Mutating an antibody Fv against a putative Se/S carrier protein

The target is a putative Se/S carrier protein-like domain-containing protein from Bacillota.

Target sequence: MREYIATFYNHFGAVRFERELRKMGAPARMMPVPRDLSSSCGTAVKFQREESDFSDFRDEHGEIEQIAEVLEKSYRVLWKSQS

Starting Fv, numbered sequentially along each chain: VH: EVQLVESGGGLVQPGGSLRLSCAASGFTFSDHEMNWVRQAPGKGLEWVGEISSKKFSYTTHYAESVKGRFTISRDDSKNSLYLQMNSLKTEDTAVYYCARVEFVKIGGKLTETFGDPWGQGTTVTVSS VL: DIVMTQTPLSLSVTPGQPASISCKSSQSLLLFNGLNSLNWVLQKPGQSPQRLIYEASYRSSGVPDRFSGSGSGTDFTLKISRVEAEDVGVYYCMQEPLLNTFGQGTKLEIK

Predicted complex (target, then binder):
């Protein structure tokens, strides 16, 4: 299991993302955005997943800002929305 | 065989408190998210709140109409779900149901899906 | 919040005839995995609610095949191909993606 953090343009995006992950059985929780990530909203979702490919995620509402992998001392941004 | 049985309803005055219980049997209670739903007399169904399973750290969410007054808890060792209702209002008069989130398989993947089964309900009347 | 709007609010149907109930959501119910998180619930007179349809189109165990669900995104339909006397009750649609919400219900009666 790899750890990821998603950031959002608004709080509703964080609530929706966490609930969908839970529905799919993925460990997830809402948290404050870490200092080392910039974000439009102060709420992030930390979650676990085996895959590092997020091309199957449908951002129907345009709420997801970025998804980053949690590394030992840093973050690796894997996905960013297009504005 | 899978059963949910609510209890603890009754008559209470505005501003009072009441604690509802939901006893579960016939399934592994600790694996399932649980929900409370209510129905005011002559009205439709209204979701009250949820509590996730142990796997998801017992996270709770509430409808805006009850937030700050109602608390959902569970005791997995007793297969029991609870609803603590404080600062009750006449608008809280309803039949209260508990409902299980079950696992279903769609395309070979497990998905959590609301509402099988529901309990029989317990009646709460908030009246002067 | 997501608003769920059902039409009609009341139906009177001759036994053996079809019935159709519409549910519209104020936001898309399409999930990341391509499923639509919409359920249909029936409450028969004097009984607790029971789920009929999950994920827009899948029948719950024991639900007769005369019940079918369809739709995607914001527009959903429950159909009963031939209404029977035991189908009397109130039908609710319900969304899960953003803090569970029910529609206002559709009362089905027999003529």
């Amino acid at each position: 299991m790899r750890e990821y953090i998603a950031t959002f343009y608004n709080h509703f995006g964080a609530v929706r993302f966490e609930r969908e992950l839970r529905k799919m059985g993925a460990p997830a929780r809402m948290m404050p955005v870490p200092r080392d990530l910039s974000s439009s909203c102060g709420t992030a979702v930390k979650f676990q997943r085996e895959e590092s490919d997020f091309s199957d995620f449908r951002d129907e509402h345009g709420e997801i800002e970025q998804i980053a992998e949690v590394l030992e001392k840093s973050y690796r941004v894997l996905w960013k929305s297009q504005s | 065989e899978v059963q949910l049985v609510e209890s603890g309803g009754g008559l209470v005055q505005p501003g009072g408190s009441l604690r509802l219980s939901c006893a579960a049997s016939g399934f592994t209670f600790s694996d399932h998210e649980m929900n409370w739903v209510r129905q005011a007399p002559g009205k439709g169904l209204e979701w009250v709140g949820e509590i996730s399973s142990k796997k998801f750290s017992y996270t709770t969410h509430y409808a805006e109409s009850v937030k700050g007054r109602f608390t959902i808890s569970r005791d997995d060792s007793k297969n029991s779900l609870y609803l603590q209702m404080n600062s009750l209002k006449t608008e809280d008069t309803a039949v209260y149901y508990c409902a299980r989130v079950e696992f279903v398989k769609i395309g070979g993947k497990l998905t959590e899906t609301f509402g099988d089964p529901w309990g029989q309900g317990t009646t709460v009347t908030v009246s002067s | 919040d997501i608003v769920m709007t059902q039409t009609p609010l009341s139906l009177s149907v001759t036994p053996g005839q079809p019935a159709s109930i519409s549910c519209k959501s104020s936001q898309s119910l399409l999930l990341f995995n391509g499923l639509n998180s919409l359920n249909w619930v029936l409450q028969k007179p004097g009984q607790s609610p029971q789920r009929l349809i999950y994920e827009a189109s899948y029948r719950s165990s024991g639900v007769p095949d005369r019940f079918s669900g369809s739709g995607s995104g914001t527009d959903f339909t429950l159909k009963i191909s031939r209404v029977e006397a035991e189908d009397v009750g109130v039908y609710y649609c319900m969304q899960e993606p953003l803090l569970n919400t029910f529609g206002q219900g559709t009362k089905l009666e027999i003529k």

All structures and outcomes here are computed predictions, not measurements.

VH Thr111 rests against target Lys23. Is a mutant with tryptophan in its place predicted to bind worse than the starting design?

Result: No, they are comparable, and the start remains the current lead. The ring also reaches target Glu20 and Met24, but VL Gln27 loses its hydrogen bond to target Arg16, perhaps offsetting the gain.

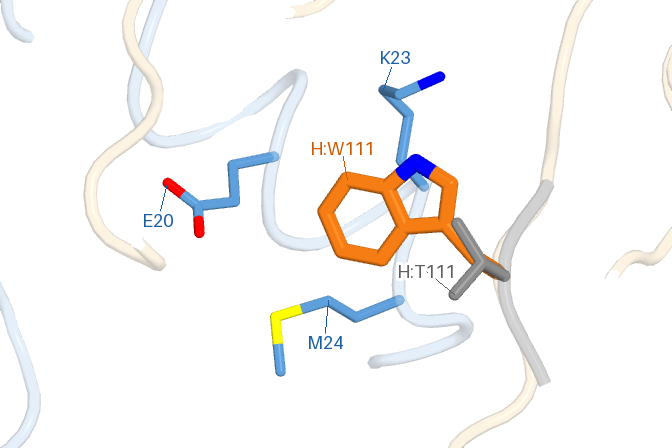
Tryptophan in place of VH Thr111 beside target Glu20, Lys23 and Met24, with the old side chain gray, the new orange and the target blue. Dashes in these pictures mark polar contacts in a single prediction; a bond that most other predictions lack is treated as absent in the text.

VL Gln27 and Asn100 hydrogen-bond to target Arg16 and Arg19 respectively, while VL Leu30 grazes target Arg58 and Glu60. What would you expect from glutamate in place of the first two and tyrosine in place of the leucine?

Result: Weaker predicted binding. No reliable pose emerges to explain it, although acids near arginines look plausible.

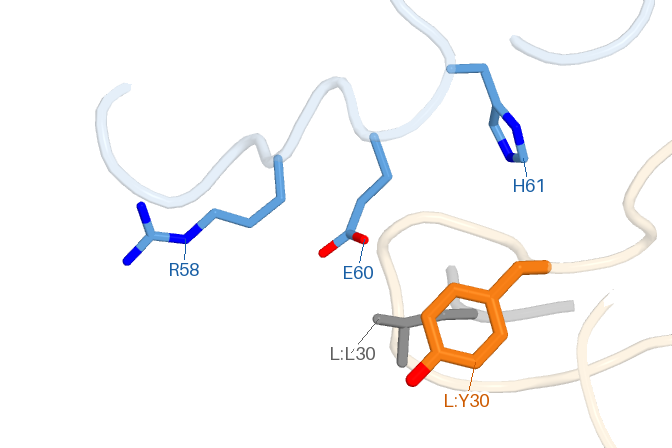
Tyrosine in place of VL Leu30, with target Arg58, Glu60 and His61.

VL Glu96 salt-bridges target Lys23, and its backbone bonds to target Arg19. VH Leu110 and VL Gly34 skim target Lys23 and Arg58 respectively. Do proline, isoleucine and valine in their places, in that order, loosen or tighten the grip?

Result: They loosen the predicted grip, leaving the pose uncertain. Proline cannot keep the salt bridge, which is one possible cause.

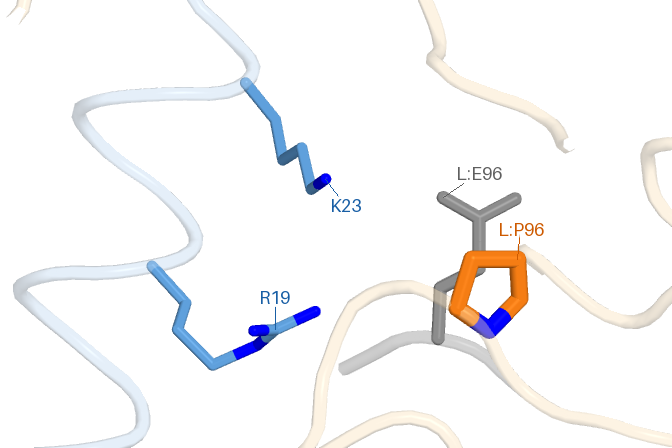
Proline in place of VL Glu96, with target Arg19 and Lys23.

VL Ser37 just reaches target Lys23. Could glutamine in its place boost affinity?

Result: No, predicted affinity falls. There is no trustworthy pose, but a longer side chain may crowd the lysine without complementing its charge.

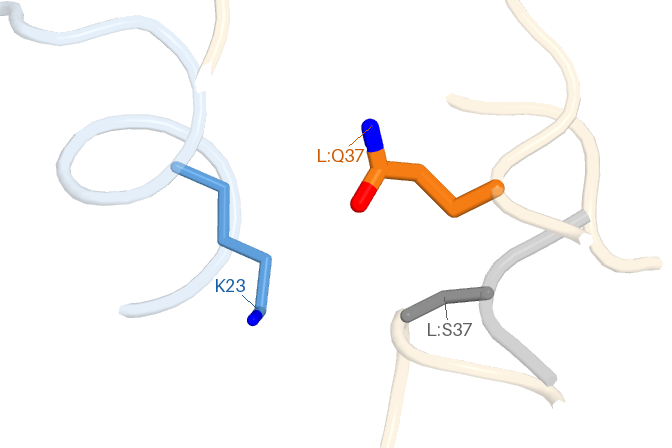
Glutamine in place of VL Ser37, with target Lys23.

VL Leu31 lies against target Glu20 and Lys23, and VL Leu98 against target Val15. With valine in place of both leucines, would the complex be more or less stable?

Result: Less stable, by prediction, with no settled pose. Valine may be too short to reach the target helix from one or both positions.

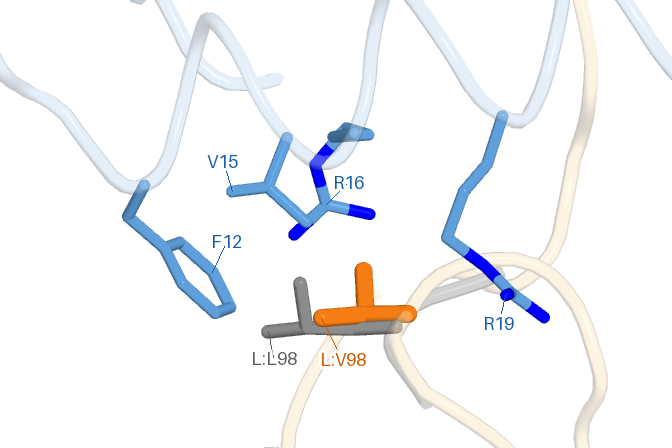
Valine in place of VL Leu98, with target Phe12, Val15, Arg16 and Arg19.

VL Phe32 nestles among target Phe17, Glu20, Phe57, Arg58 and Ile64. Is binding worse with arginine in its place, plus glutamate in place of VL Ser37 near target Lys23?

Result: No, predicted binding is comparable, and neither mutation is kept. The arginine salt-bridges target Glu20, and the glutamate target Lys23. These pairs may compensate for reduced nonpolar packing and a lost backbone bond from VH Glu112.

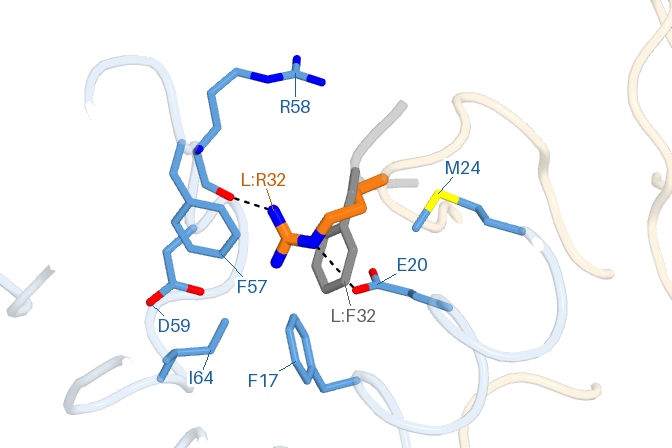
Arginine in place of VL Phe32, with target Phe17, Glu20, Phe57 and Arg58.

VH Glu112 leans on target Lys23 and holds it through backbone hydrogen bonds. Does arginine in its place weaken or strengthen the grip?

Result: It strengthens the predicted grip, and this mutant becomes the current lead. Position 112 keeps the same contacts, so they do not explain the gain. Elsewhere, VH Glu33 gains packing against target Arg22, while VL Phe32 loses target Ile64.

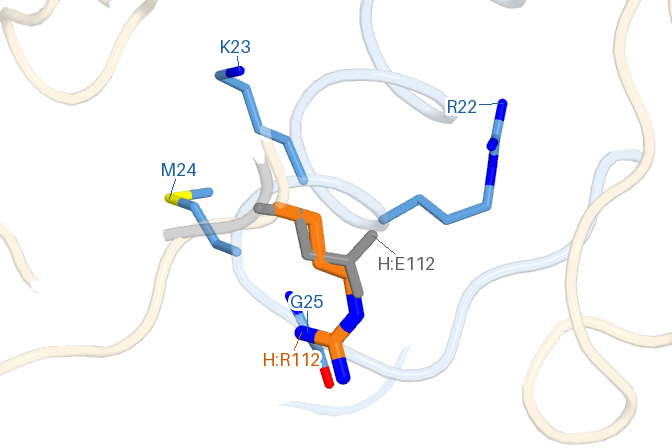
Arginine in place of VH Glu112, with target Arg22, Lys23 and Met24.

What might lysine in place of VL Leu31, which touches target Glu20 and Lys23, do to binding?

Result: Predicted binding weakens greatly, with no dependable pose. Lysine could pair with the glutamate, but lost hydrophobic packing and repulsion from the target's lysine may matter more.

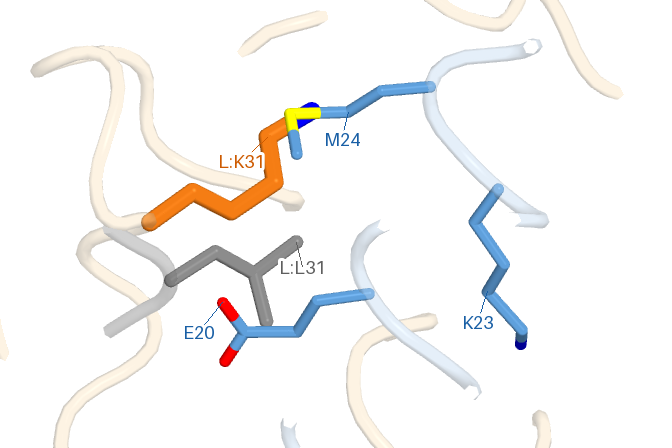
Lysine in place of VL Leu31, with target Glu20, Lys23 and Met24.

VH Lys55 bonds to the backbone of target Gly25, VH Arg112 holds target Lys23, and VL Phe32 occupies the pocket by target Phe17 and Phe57. Could threonine, glutamate and lysine in their respective places boost affinity?

Result: No, predicted affinity drops and the pose is unresolved. Undoing the arginine mutation, losing a hydrogen bond and charging the pocket could each contribute.

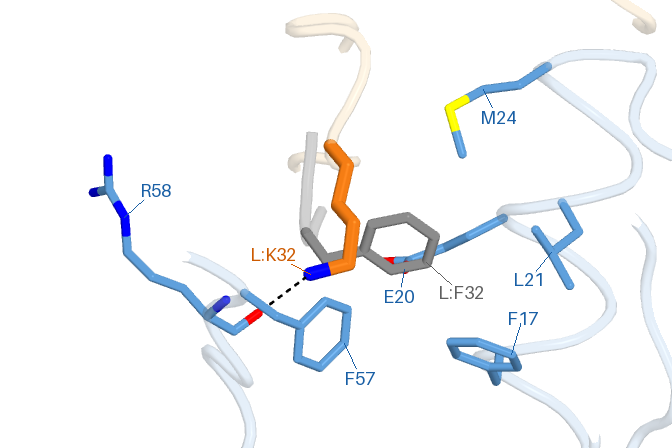
Lysine in place of VL Phe32, with target Phe17, Glu20 and Phe57.

VH Phe56 covers target Arg22 and Gly25, while VL Ser28 contacts target Glu60 and His61. With glutamine in place of the phenylalanine and lysine in place of the serine, would the complex be more or less stable?

Result: Far less stable in the prediction. Lost aromatic packing is a possible reason, though no reliable pose confirms it.

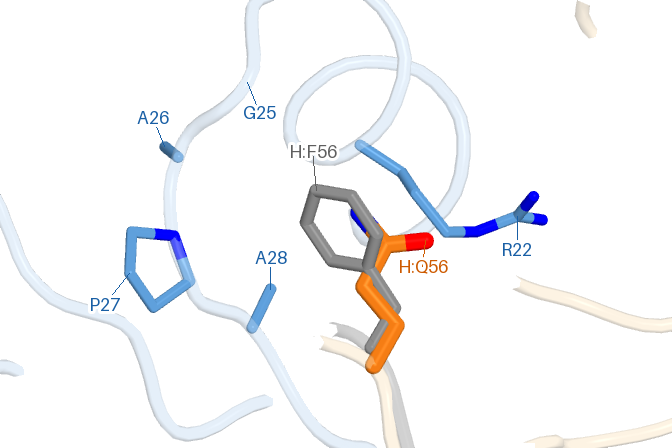
Glutamine in place of VH Phe56, laid onto the earlier design's pose, with target Arg22, Gly25 and Ala26.

VL Pro97 brushes target Arg16 and Arg19. Is binding worse with alanine in its place and glutamine in place of VH Arg112, the partner of target Lys23?

Result: No, the predictions are comparable, and the current lead stays. Alanine remains peripheral, while glutamine keeps the lysine contacts and bonds to the backbone of target Arg22. Shedding the acid at VH 112 may therefore matter more than adding a positive charge.

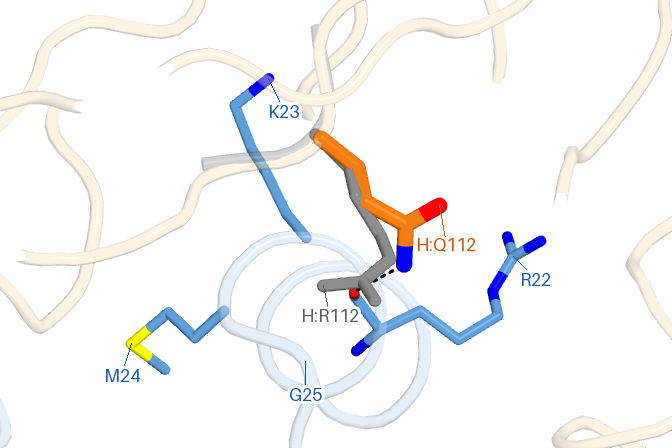
Glutamine in place of VH Arg112, with target Arg22 and Lys23.

VL Ser28 meets target Glu60 and His61, and VL Leu99 sits against target Val15 and Arg19. What would you expect from leucine in place of Ser28 and isoleucine in place of Leu99?

Result: Weaker predicted binding. The new leucine adds packing with target His61, but isoleucine loses target Val15 and scarcely reaches Arg19. Its branching close to the backbone may fit poorly here.

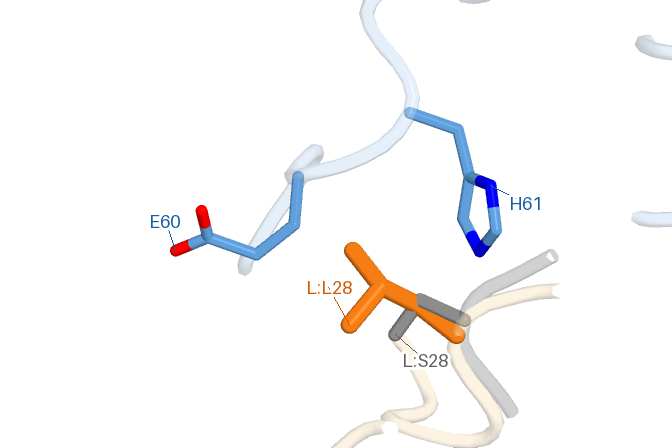
Leucine in place of VL Ser28, with target Glu60 and His61.

VL Phe32 fills the pocket by target Phe17, VL Ser37 grazes target Lys23, and VL Leu98 touches target Phe12, Val15 and Arg16. Do serine, phenylalanine and isoleucine in their respective places weaken or strengthen the grip?

Result: They weaken the modelled grip. Serine largely vacates the pocket, and isoleucine retains only target Arg16. Phenylalanine meets target Lys23, which loses its salt bridge to VL Glu55. Any of these losses could be responsible.

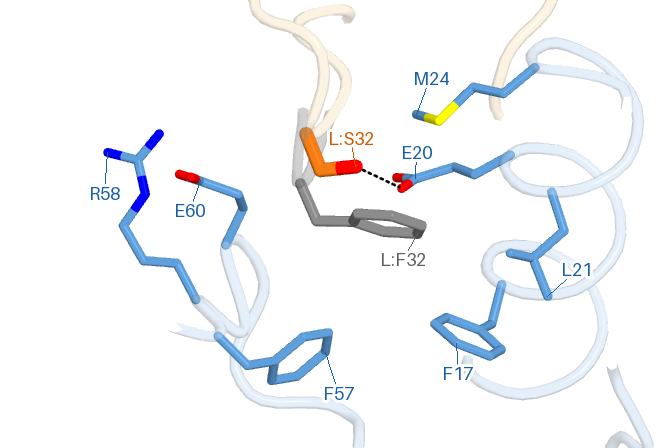
Serine in place of VL Phe32, with target Phe17, Glu20, Met24 and Phe57.

Could affinity rise with leucine in place of VL Phe32 in that same pocket, and asparagine in place of VL Pro97, which hardly touches target Arg16 and Arg19?

Result: Yes, predicted affinity rises, and both mutations join VH Arg112 in the current lead. Leucine contacts target Phe17, Glu20, Phe57 and Ile64 and preserves the backbone bonds, while asparagine hydrogen-bonds to target Arg16. The pair seems to add a polar contact while keeping the pocket filled, though neither is tested alone.

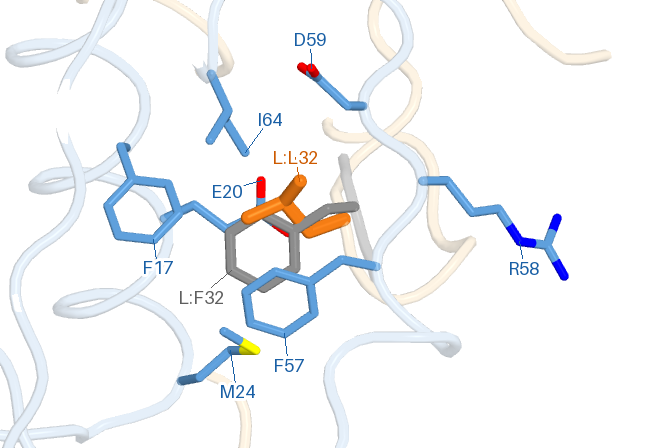
Leucine in place of VL Phe32, with target Phe17, Glu20, Phe57 and Ile64.

VH Ser52 skims target Arg22, VL Glu96 pairs with target Lys23, and the VL Leu99 backbone bonds to target Arg19. With valine, tyrosine and glutamate in their respective places, would the complex be more or less stable?

Result: Much less stable, as computed. Tyrosine trades the salt bridge for a backbone hydrogen bond, and valine and glutamate only brush their arginines. The disrupted hold on target Lys23 and Arg19 probably contributes.

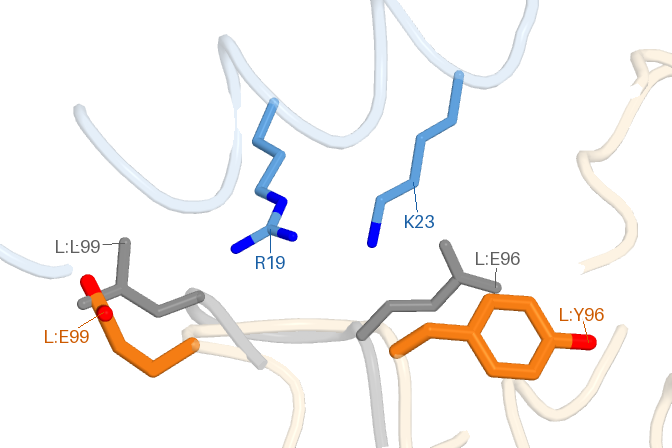
Tyrosine in place of VL Glu96 and glutamate in place of VL Leu99, with target Arg19 and Lys23.

VL Leu30 now rests on target Arg58 and Glu60. Does a mutant with valine in its place bind worse than the current lead?

Result: No, they are predicted to be comparable, and the lead is unchanged. Valine touches the same residues, suggesting that leucine's extra length is dispensable.

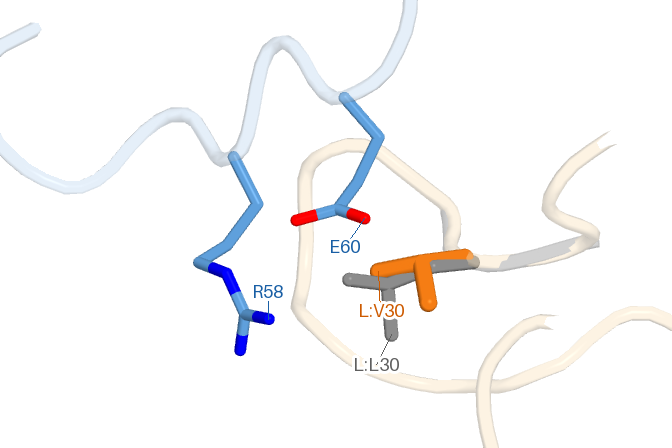
Valine in place of VL Leu30, with target Arg58 and Glu60.

VH Thr111 touches target Lys23, and VL Leu98 target Val15 and Arg16. What would you expect from leucine and glycine in their respective places, together with valine in place of VL Leu30 beside target Arg58 and Glu60?

Result: Much stronger predicted binding, and all three enter the current lead. Leucine lies against target Met24, the glycine backbone bonds to target Arg19, and VH His61 in the framework gains contact with target Val15. Valine keeps its contacts and changes little alone, so the gain may come from nonpolar packing at VH 111, a freer backbone at VL 98, or the combination.

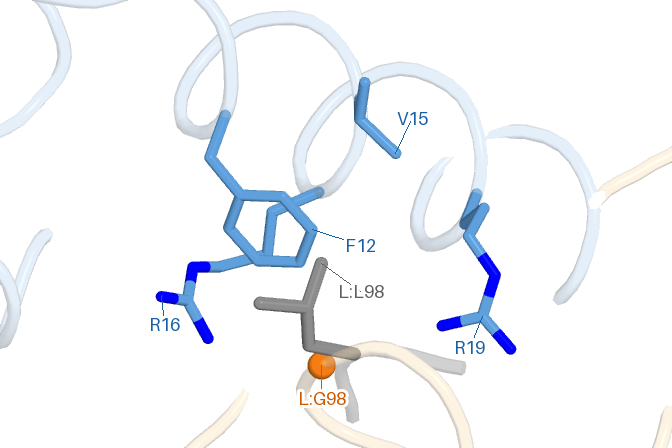
Glycine in place of VL Leu98, with target Phe12, Val15, Arg16 and Arg19.

VH Ser52 now presses against target Arg22. Does aspartate in its place weaken or strengthen the grip?

Result: It greatly weakens the predicted grip, despite forming a salt bridge with that arginine. The like charge of VH Arg112 now lies close to target Arg22, and VH Lys55, VH His61 and VL Glu96 lose contacts with target Gly25, Val15 and Arg19 respectively. With VH Glu33 and Glu50 already pairing with the arginine, another acid may upset the network.

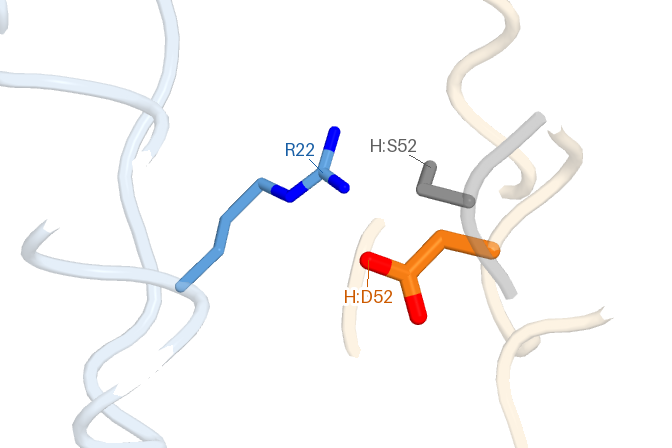
Aspartate in place of VH Ser52, with target Arg22.

The best design overall carries VH Leu111 and Arg112 with VL Val30, Leu32, Asn97 and Gly98. It has a confidently modelled interface and is predicted to bind far better than the start.

Its sequence: VH: EVQLVESGGGLVQPGGSLRLSCAASGFTFSDHEMNWVRQAPGKGLEWVGEISSKKFSYTTHYAESVKGRFTISRDDSKNSLYLQMNSLKTEDTAVYYCARVEFVKIGGKLLRTFGDPWGQGTTVTVSS VL: DIVMTQTPLSLSVTPGQPASISCKSSQSLVLLNGLNSLNWVLQKPGQSPQRLIYEASYRSSGVPDRFSGSGSGTDFTLKISRVEAEDVGVYYCMQENGLNTFGQGTKLEIK

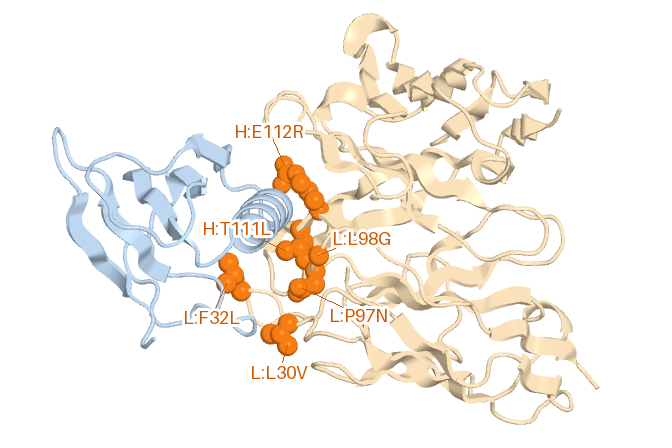
The whole final complex, with the target pale blue, the binder pale orange and side chains that differ from the start as orange spheres.

What, then, does this target want? The predictions favor acids facing its basic helix: VH Glu33 and Glu50 at target Arg22, the latter also reaching Arg19, and VL Glu55 and Glu96 at target Lys23. Around these they favor nonpolar packing from VH Phe56 and VL Leu31 and Leu99, with a leucine or phenylalanine at VL 32 against target Phe17 and Phe57. VH 112 bonds through its backbone and fares better as arginine, or apparently glutamine, than as glutamate. Leucine at VH 111, a hydrogen-bonding asparagine at VL 97 and glycine at VL 98 are also favored, though only tested in combinations.

The predictions argue against lysine at VL 31, glutamine at VL 37 and an extra acid at VH 52. Less directly, they disfavor emptying the VL 32 pocket or giving up VL Glu96 or VH Phe56.